# Fitting a minibinder to the strand and helix of a host attachment protein

A tryptophan stands out on one helix of the target, a host attachment protein from Phyllobacteriaceae. Charged residues follow it along that helix, and nearby runs a histidine-rich strand. A 92-residue minibinder is modelled against this site.

Target sequence: MVNVMLNRHTWVLVADGEKALFLRNKHDMNNVQLGIIHQMHHSNPATREQGSDRPGRSSSGPGLGRSAVDDTDWHEISKKRFAKEIADELYCHAHKGEFERLIIVAPPLMLGEMRQEFHKEVSDRIVSEIPKTLTNHSTNDIQAIVEES

Starting binder sequence: VRLADFMRVAREKWRLLEELAKRGRLRVSPYPYDDDPDAVGLLIRLSYRRNGIPNILTYSFEPDEYTGPPEEVIDEIIEEVLELIEELEEEE

Structure prediction before any mutation:
Amino acid sequence: MVNVMLNRHTWVLVADGEKALFLRNKHDMNNVQLGIIHQMHHSNPATREQGSDRPGRSSSGPGLGRSAVDDTDWHEISKKRFAKEIADELYCHAHKGEFERLIIVAPPLMLGEMRQEFHKEVSDRIVSEIPKTLTNHSTNDIQAIVEES
Amino acid sequence: VRLADFMRVAREKWRLLEELAKRGRLRVSPYPYDDDPDAVGLLIRLSYRRNGIPNILTYSFEPDEYTGPPEEVIDEIIEEVLELIEELEEEE
């Protein structure tokens, strides 16, 4: 049983398929207060479906007969790309020695996608995974949940 | 868009954005499509700051989302990237 210690070398990643928040303790160990130090956002294909029918862009065209399954496939591909970008970002920071311990908070599907992309330097630093979607919660709520895990 | 055409045109056309790329604010990453290795999607990564906090926005173009001559497709992507950069700077 590993107790979580939120010191300045412990990072908390809170992510879903569209957003990632990187947090660490912004104060000393006597007054832990998680704060956001970095963010990532991902624009999904649904936003582009309202784009123009210009020559440089594919339209869904009246004759294509696309199904809801095809739209779901684009969202899943987009989430895989974002998971890889998160993993690469974590690797960059781990390689620089900016954290020694990592707590990951993300929905189960996103956890699975990120695990497939983690570099060894990142995966070796993971001390806890919390299968929850907290990207729209306050930093205080995130901290309380992480400390109770 | 074919990967070889994209790589050729990208080398010729992306000088416009080279300053941002040298500052680490822009990265464009082509990626192969599993079912057609000659097709390529694009992942665009923009770095900016908001309220003193570093932010990254990623934006993807999938292989079947655009058609036409490679030069025209890349010009449209560049225009969209420039518009997005301008919007992000206005929000800072």
């Amino acid at each position: 049983m590993v107790n979580v210690m939120l010191n300045r070398h412990t990072w908390v990643l809170v992510a879903d398929g569209e957003k990632a928040l990187f947090l660490r303790n912004k104060h000393d160990m006597n007054n832990v207060q998680l704060g956001i130090i970095h963010q990532m956002h991902h624009s999904n294909p649904a936003t582009r479906e309202q784009g123009s029918d210009r020559p440089g862009r594919s339209s869904s065209g009246p004759g294509l007969g696309r199904s809801a399954v095809d739209d779901t496939d684009w969202h899943e591909i987009s989430k895989k790309r974002f998971a890889k970008e998160i993993a690469d970002e974590l690797y960059c920071h781990a390689h620089k020695g900016e954290f020694e311990r990592l707590i990951i908070v993300a929905p189960p599907l996103m956890l699975g996608e990120m695990r497939q992309e983690f570099h060894k330097e990142v995966s070796d630093r993971i001390v806890s995974e919390i299968p929850k979607t907290l990207t729209n919660h306050s930093t205080n709520d995130i901290q309380a949940i992480v400390e109770e895990s | 868009v074919r990967l070889a055409d994209f790589m050729r045109v990208a080398r010729e056309k992306w000088r416009l954005l080279e300053e941002l790329a040298k500052r680490g604010r822009l990265r464009v990453s082509p990626y192969p499509y599993d079912d057609d290795p000659d097709a390529v999607g694009l992942l665009i990564r923009l770095s900016y700051r908001r309220n003193g906090i570093p932010n990254i926005l990623t934006y993807s173009f999938e292989p079947d989302e655009y058609t036409g001559p490679p030069e025209e497709v890349i010009d449209e992507i560049i225009e969209e990237v420039l518009e997005l950069i301008e919007e992000l700077e206005e929000e800072e």

All structures and effects described here are computational predictions, and none has been checked by experiment.

In the starting model, the binder's third strand pairs with target residues Gln39 to Ser43, and the loop after it lies against the target's Trp74. Other binder side chains reach Arg81, Glu85 and Glu89 on the target helix. Each candidate mutates the parent, meaning the best design so far, and is compared with it. Mutations always refer to the binder.

## The binder's second helix

E72L with E76F appears inconsequential for predicted binding. The binder's Glu72 only grazes target Pro55, and leucine finds no lasting partner. Glu76 rests against target Arg54 and Arg57, whereas phenylalanine merely brushes Arg57. Acidic residues would seem a natural match for this arginine-rich stretch, yet these two look dispensable. The parent stays.

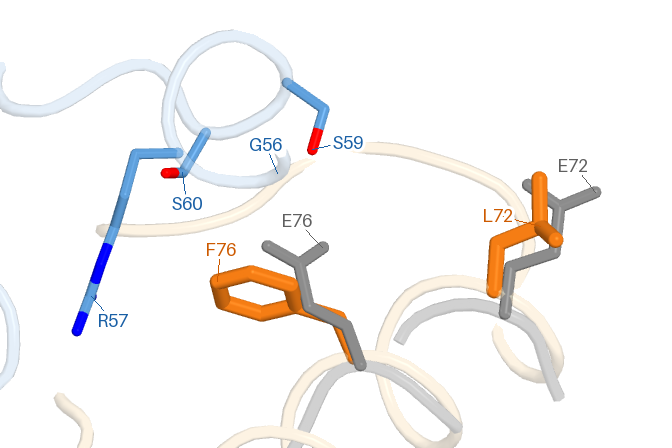
E76F and E72L near target Gly56, Arg57 and Ser59, with the old binder laid onto the new pose, old side chains in gray, new ones in orange and target residues in blue. Throughout, dashed lines are the polar contacts of just the one model drawn; the description keeps to bonds found in a majority of the models.

## Between the target's strand and helix

After S60D, the predicted affinity for the target is higher. Ser60, late in the binder's third strand, makes only glancing contact with target His42, Ser43 and Ser78. Aspartate nestles against His42, pairs its backbone with Ser43, hydrogen-bonds to Ser78 and forms a salt bridge with Arg81. The binder's Tyr31 also gains a hydrogen bond to Arg81. A short carboxylate seems well suited to this spot, where it can reach both a hydroxyl and a positive charge. S60D is carried forward.

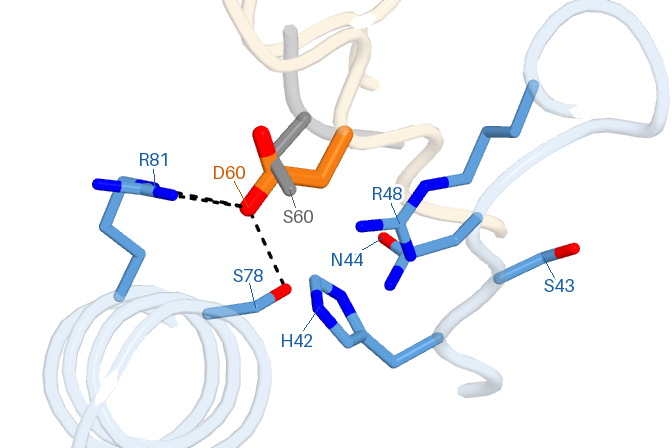
S60D among target His42, Ser43, Ser78 and Arg81.

The candidate carrying F61Y and E65D is predicted to associate about as readily as the parent. Either ring at binder position 61 lies against target Pro45, while the shorter acid in the following loop trades faint contact with target Thr47 and Pro55 for contact with Ala46. Elsewhere, the binder's Thr58 gains a hydrogen bond to target Glu85 and its Arg27 loses a salt bridge to the same residue. These and other exchanges may cancel out, and neither mutation is kept.

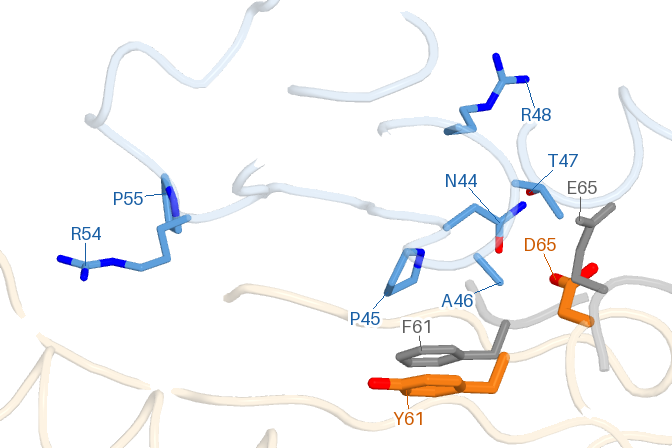
E65D and F61Y beside target Asn44, Pro45, Ala46 and Thr47.

Predicted affinity after R27K stands roughly level with that of the parent. Arg27, on the binder's first strand, forms a salt bridge with target Glu85. Lysine keeps the charge but holds no consistent contact, and the binder's Tyr33 also leaves target Trp74. The bridge probably contributes little, as is common for ion pairs that compete with water. Arg27 remains.

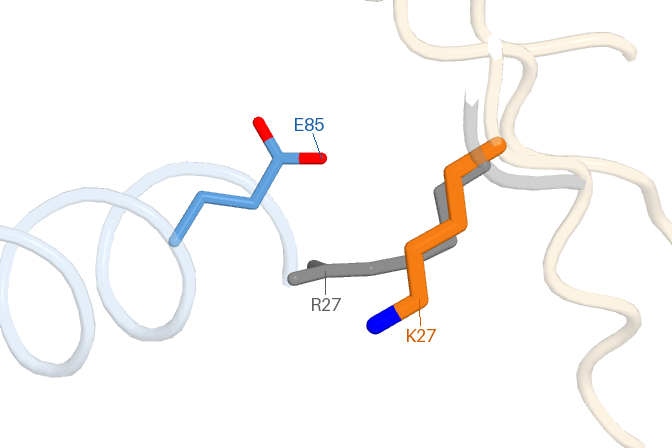
R27K and target Glu85.

## Along the paired strands

In terms of predicted binding, L57Y with T67D is an improvement over the parent. Binder position 57 lies against target His41 as either leucine or tyrosine, and the binder's Asn55 now leans on that histidine too. In the loop, Thr67 skims target Pro55, while aspartate has no regular partner. An aromatic ring may offer the imidazole a broader surface, but the mutations arrive together, so neither can take the credit alone. Both enter the parent.

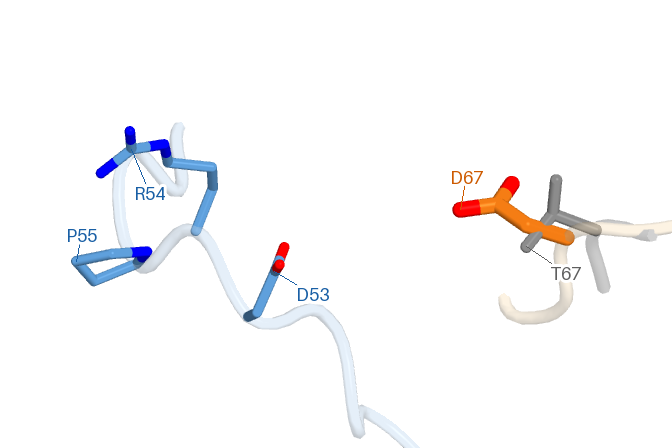
T67D near target Asp53, Arg54 and Pro55.

Relative to the parent, T58S greatly weakens the modelled association with the target. The contacts do not explain this. Like threonine, serine at this binder position pairs its backbone with target His41 and Ser43 and hydrogen-bonds to His42 and the His41 backbone. Only a methyl group is removed. Threonine's branched side chain favors strand geometry, so it may steady the pairing or fill space that serine leaves empty. Thr58 stays.

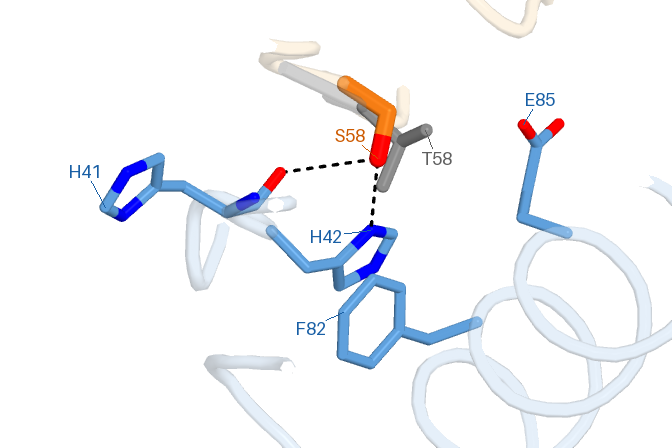
T58S with target His41, His42, Phe82 and Glu85.

P54W appears detrimental to predicted binding. Pro54, early in the binder's third strand, hydrogen-bonds through its backbone to target His38 and pairs with the backbone of Gln39. Tryptophan keeps only the Gln39 pairing, and the binder settles in a different position. Proline's ring restricts the backbone, which may preshape this end of the strand in a way the bulky indole cannot. The mutation is dropped.

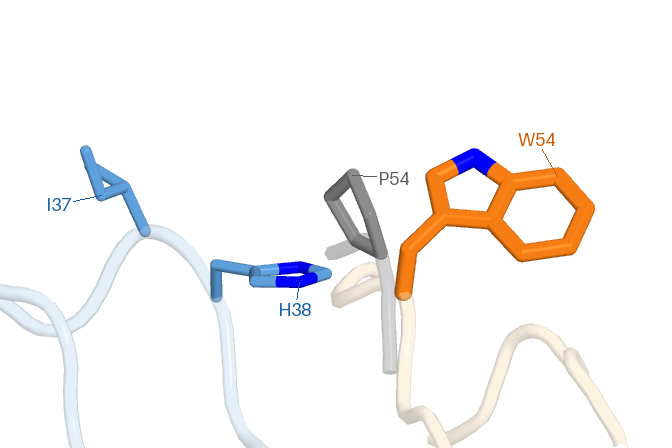
P54W beside target Ile37 and His38.

After Y59S and D60Q together, the computed affinity is lower. The binder's Tyr59 rests on target Pro45, whereas serine just grazes Ser43. Glutamine at position 60 keeps the backbone pairing with Ser43 and hydrogen-bonds to His42, but lacks aspartate's hydrogen bond to Ser78 and salt bridge to Arg81. The binder moves, and its Tyr31 and Glu62 also lose their polar links to Arg81. The missing ring, the missing charge or both could be responsible. The parent is retained.

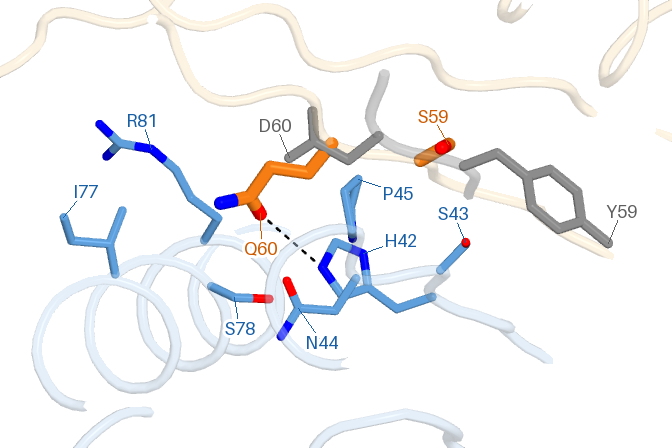
D60Q and Y59S among target His42, Ser43, Pro45, Ser78 and Arg81.

The P54V variant is predicted to associate less readily than the parent. Valine touches target His38 and still pairs with Gln39, but the backbone hydrogen bond to His38 disappears. Farther along the binder strand, Asn55 loses its packing against target His41 and Ile56 comes away from His38. Since a modest side chain also falls short here, bulk alone is an unlikely explanation for the tryptophan result. Proline's backbone constraint fits both cases, and Pro54 is kept.

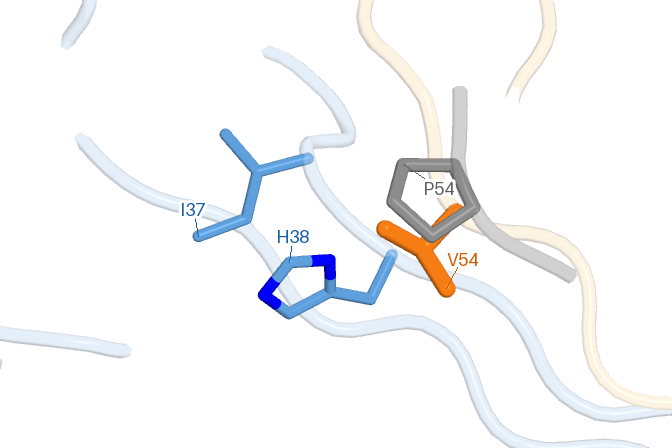
P54V beside target Ile37 and His38.

## The target helix and its surroundings

Predicted affinity after D60R stands far below that of the parent. Arginine preserves the backbone pairing with target Ser43 and stretches along Trp74, Ile77 and Ser78, but gives up the Ser78 hydrogen bond and the Arg81 salt bridge. The binder's Glu65 also leaves target Ala46. Placing a positive charge near Arg81 probably turns attraction into repulsion, which the added packing cannot offset. Asp60 stays.

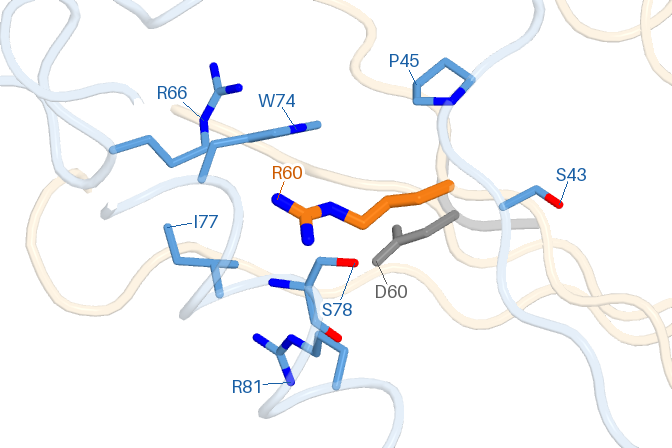
D60R with target Ser43, Trp74, Ile77, Ser78 and Arg81.

In terms of predicted binding, E65D with E83K is neither a clear gain nor a clear loss. Aspartate in the binder loop keeps glutamate's contact with target Ala46 and adds a hydrogen bond to Asn44 and a salt bridge to Arg54. Position 83, on the binder's second helix, has no sustained contact with either charge. More polar contacts need not mean a better interface, perhaps because their partners must first shed water. Neither mutation is adopted.

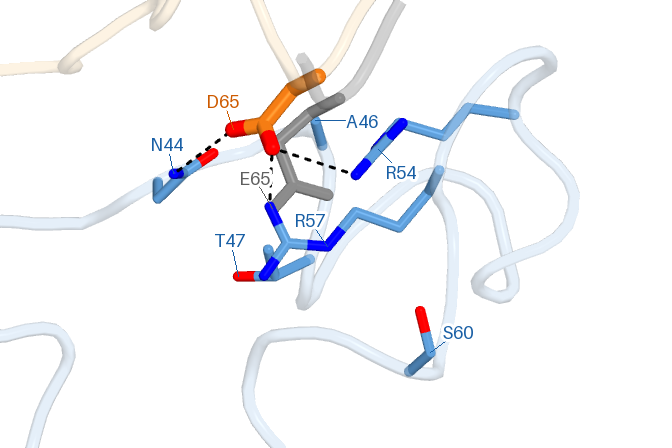
E65D near target Asn44, Ala46 and Arg54.

Relative to the parent, I53M with D60S sharply weakens the predicted association. At the start of the binder's third strand, methionine touches target Ile36 and Gln39 where isoleucine touches Ile37 and His38. Serine at position 60 hydrogen-bonds to target Ser78 but loses the Arg81 salt bridge and the Ser43 backbone pairing, and the binder's Tyr31 no longer hydrogen-bonds to Arg81. Undoing S60D plausibly explains much of the decline, though methionine's share is unknown. Both are discarded.

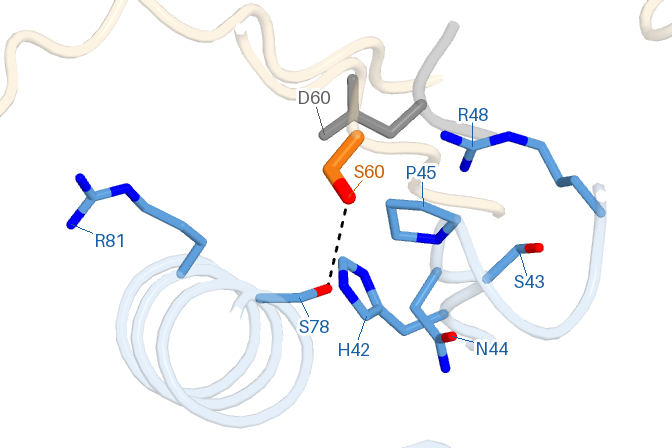
D60S among target His42, Ser43, Ser78 and Arg81.

L43I appears unfavorable for predicted binding. Leu43, on the binder's second strand, sits against target Glu85, while isoleucine only brushes Glu85 and Arg81. The binder's Asp60 also loses its hydrogen bond to target Ser78. The two side chains have the same mass, but isoleucine branches closer to the backbone and may reach the helix less well. Leu43 remains.

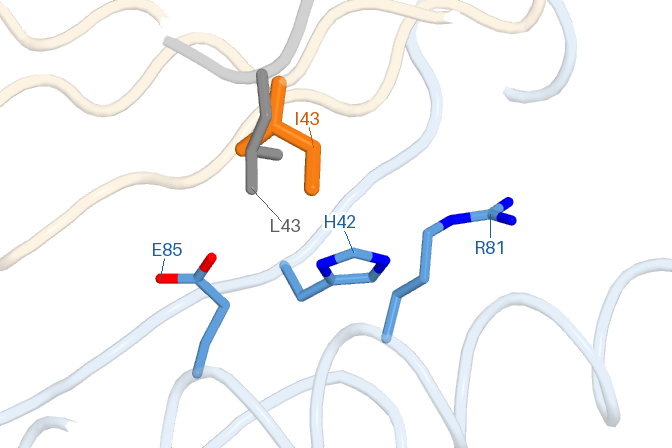
L43I with target His42, Arg81 and Glu85.

## Flanking the target's His41

After N55T with Y59M, the modelled affinity is higher. The binder's Asn55 touches and hydrogen-bonds to target His41, whereas threonine lies against Gln39. Methionine takes over tyrosine's contact with target Pro45. The binder's Glu62 gains a hydrogen bond to target Asn44, and its Pro54 exchanges the His38 hydrogen bond for packing, so that bond is apparently not essential. Threonine's preference for strands or methionine's flexible fit could help, but their effects are not separated. Both are carried forward.

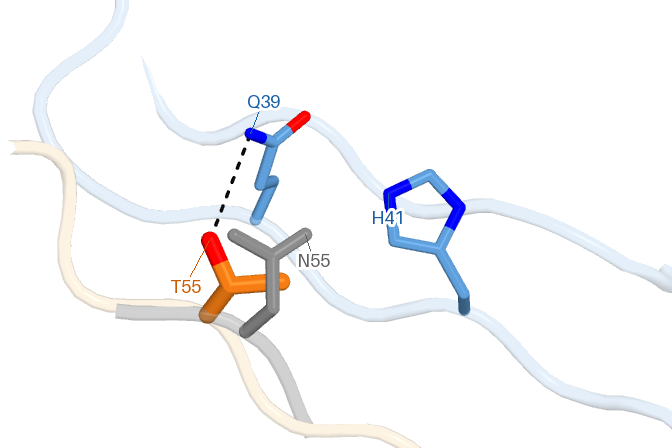
N55T beside target Gln39 and His41.

With T55V and Y57L, the binder is expected to associate less readily than the parent. Valine still meets target Gln39 and leucine still meets His41, but the binder repositions and its Tyr66 leaves target Ala46. It also regains the hydrogen bond from Pro54 to target His38. Both mutations remove a hydroxyl, and one removes an aromatic ring. Together with the earlier L57Y candidate, this hints at a preference for tyrosine without isolating it. The parent is unchanged.

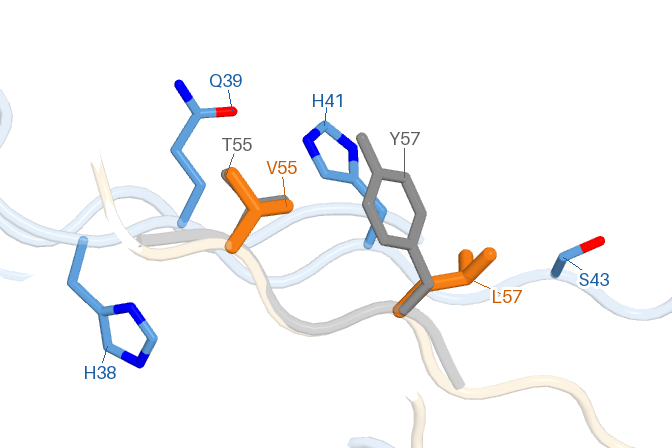
T55V and Y57L along target His38, Gln39, His41 and Ser43.

## The binder's first helix and a loop

Predicted affinity after M7R and A39R stands about level with that of the parent. Neither position, one in the binder's first helix and one in a loop, engages the target consistently before or after mutation. A salt bridge between the binder's Glu80 and target Arg48 disappears at no evident cost. The arginines are not kept.

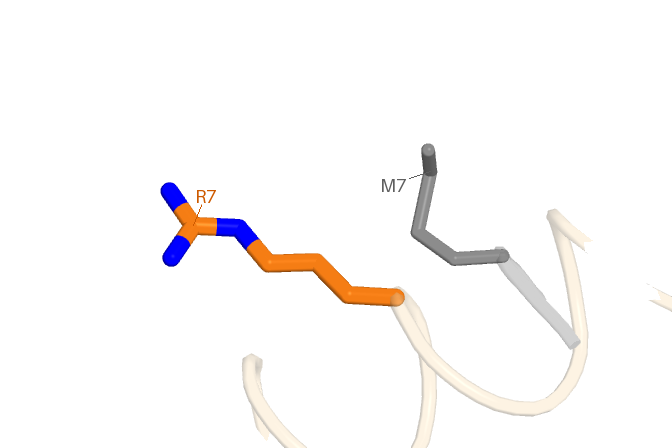
M7R, with no target residue close enough to be drawn.

## What the target asks of a binder

The best design combines S60D, L57Y, T67D, N55T and Y59M. Its predicted binding is far better than that of the starting design, and its interface is modelled with confidence.

Final binder sequence: VRLADFMRVAREKWRLLEELAKRGRLRVSPYPYDDDPDAVGLLIRLSYRRNGIPTIYTMDFEPDEYDGPPEEVIDEIIEEVLELIEELEEEE

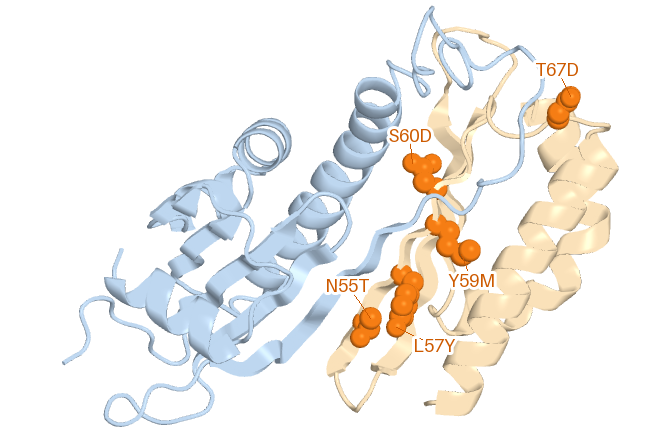
The whole final complex, with the target in pale blue, the binder in pale orange and side chains that differ from the start as orange spheres.

The predictions favor a binder strand that pairs with target Gln39, His41 and Ser43, with proline at binder position 54 and threonine at 58. They favor a short acid, Asp60, reaching target Ser78 and Arg81, and Leu43 against target Glu85. Support for binder Thr55 against Gln39, Tyr57 against His41 and Met59 against Pro45 comes only from paired mutations, as does that for Asp67, which has no lasting target contact.

The predictions argue against a positive charge at binder position 60 and probably against a neutral residue there. They also discourage replacing Pro54 with tryptophan or valine, and even the conservative swaps T58S and L43I. Gaining or losing salt bridges away from the paired strands makes little computed difference, so the favored design puts strand geometry and the acid beside the target's Arg81 first.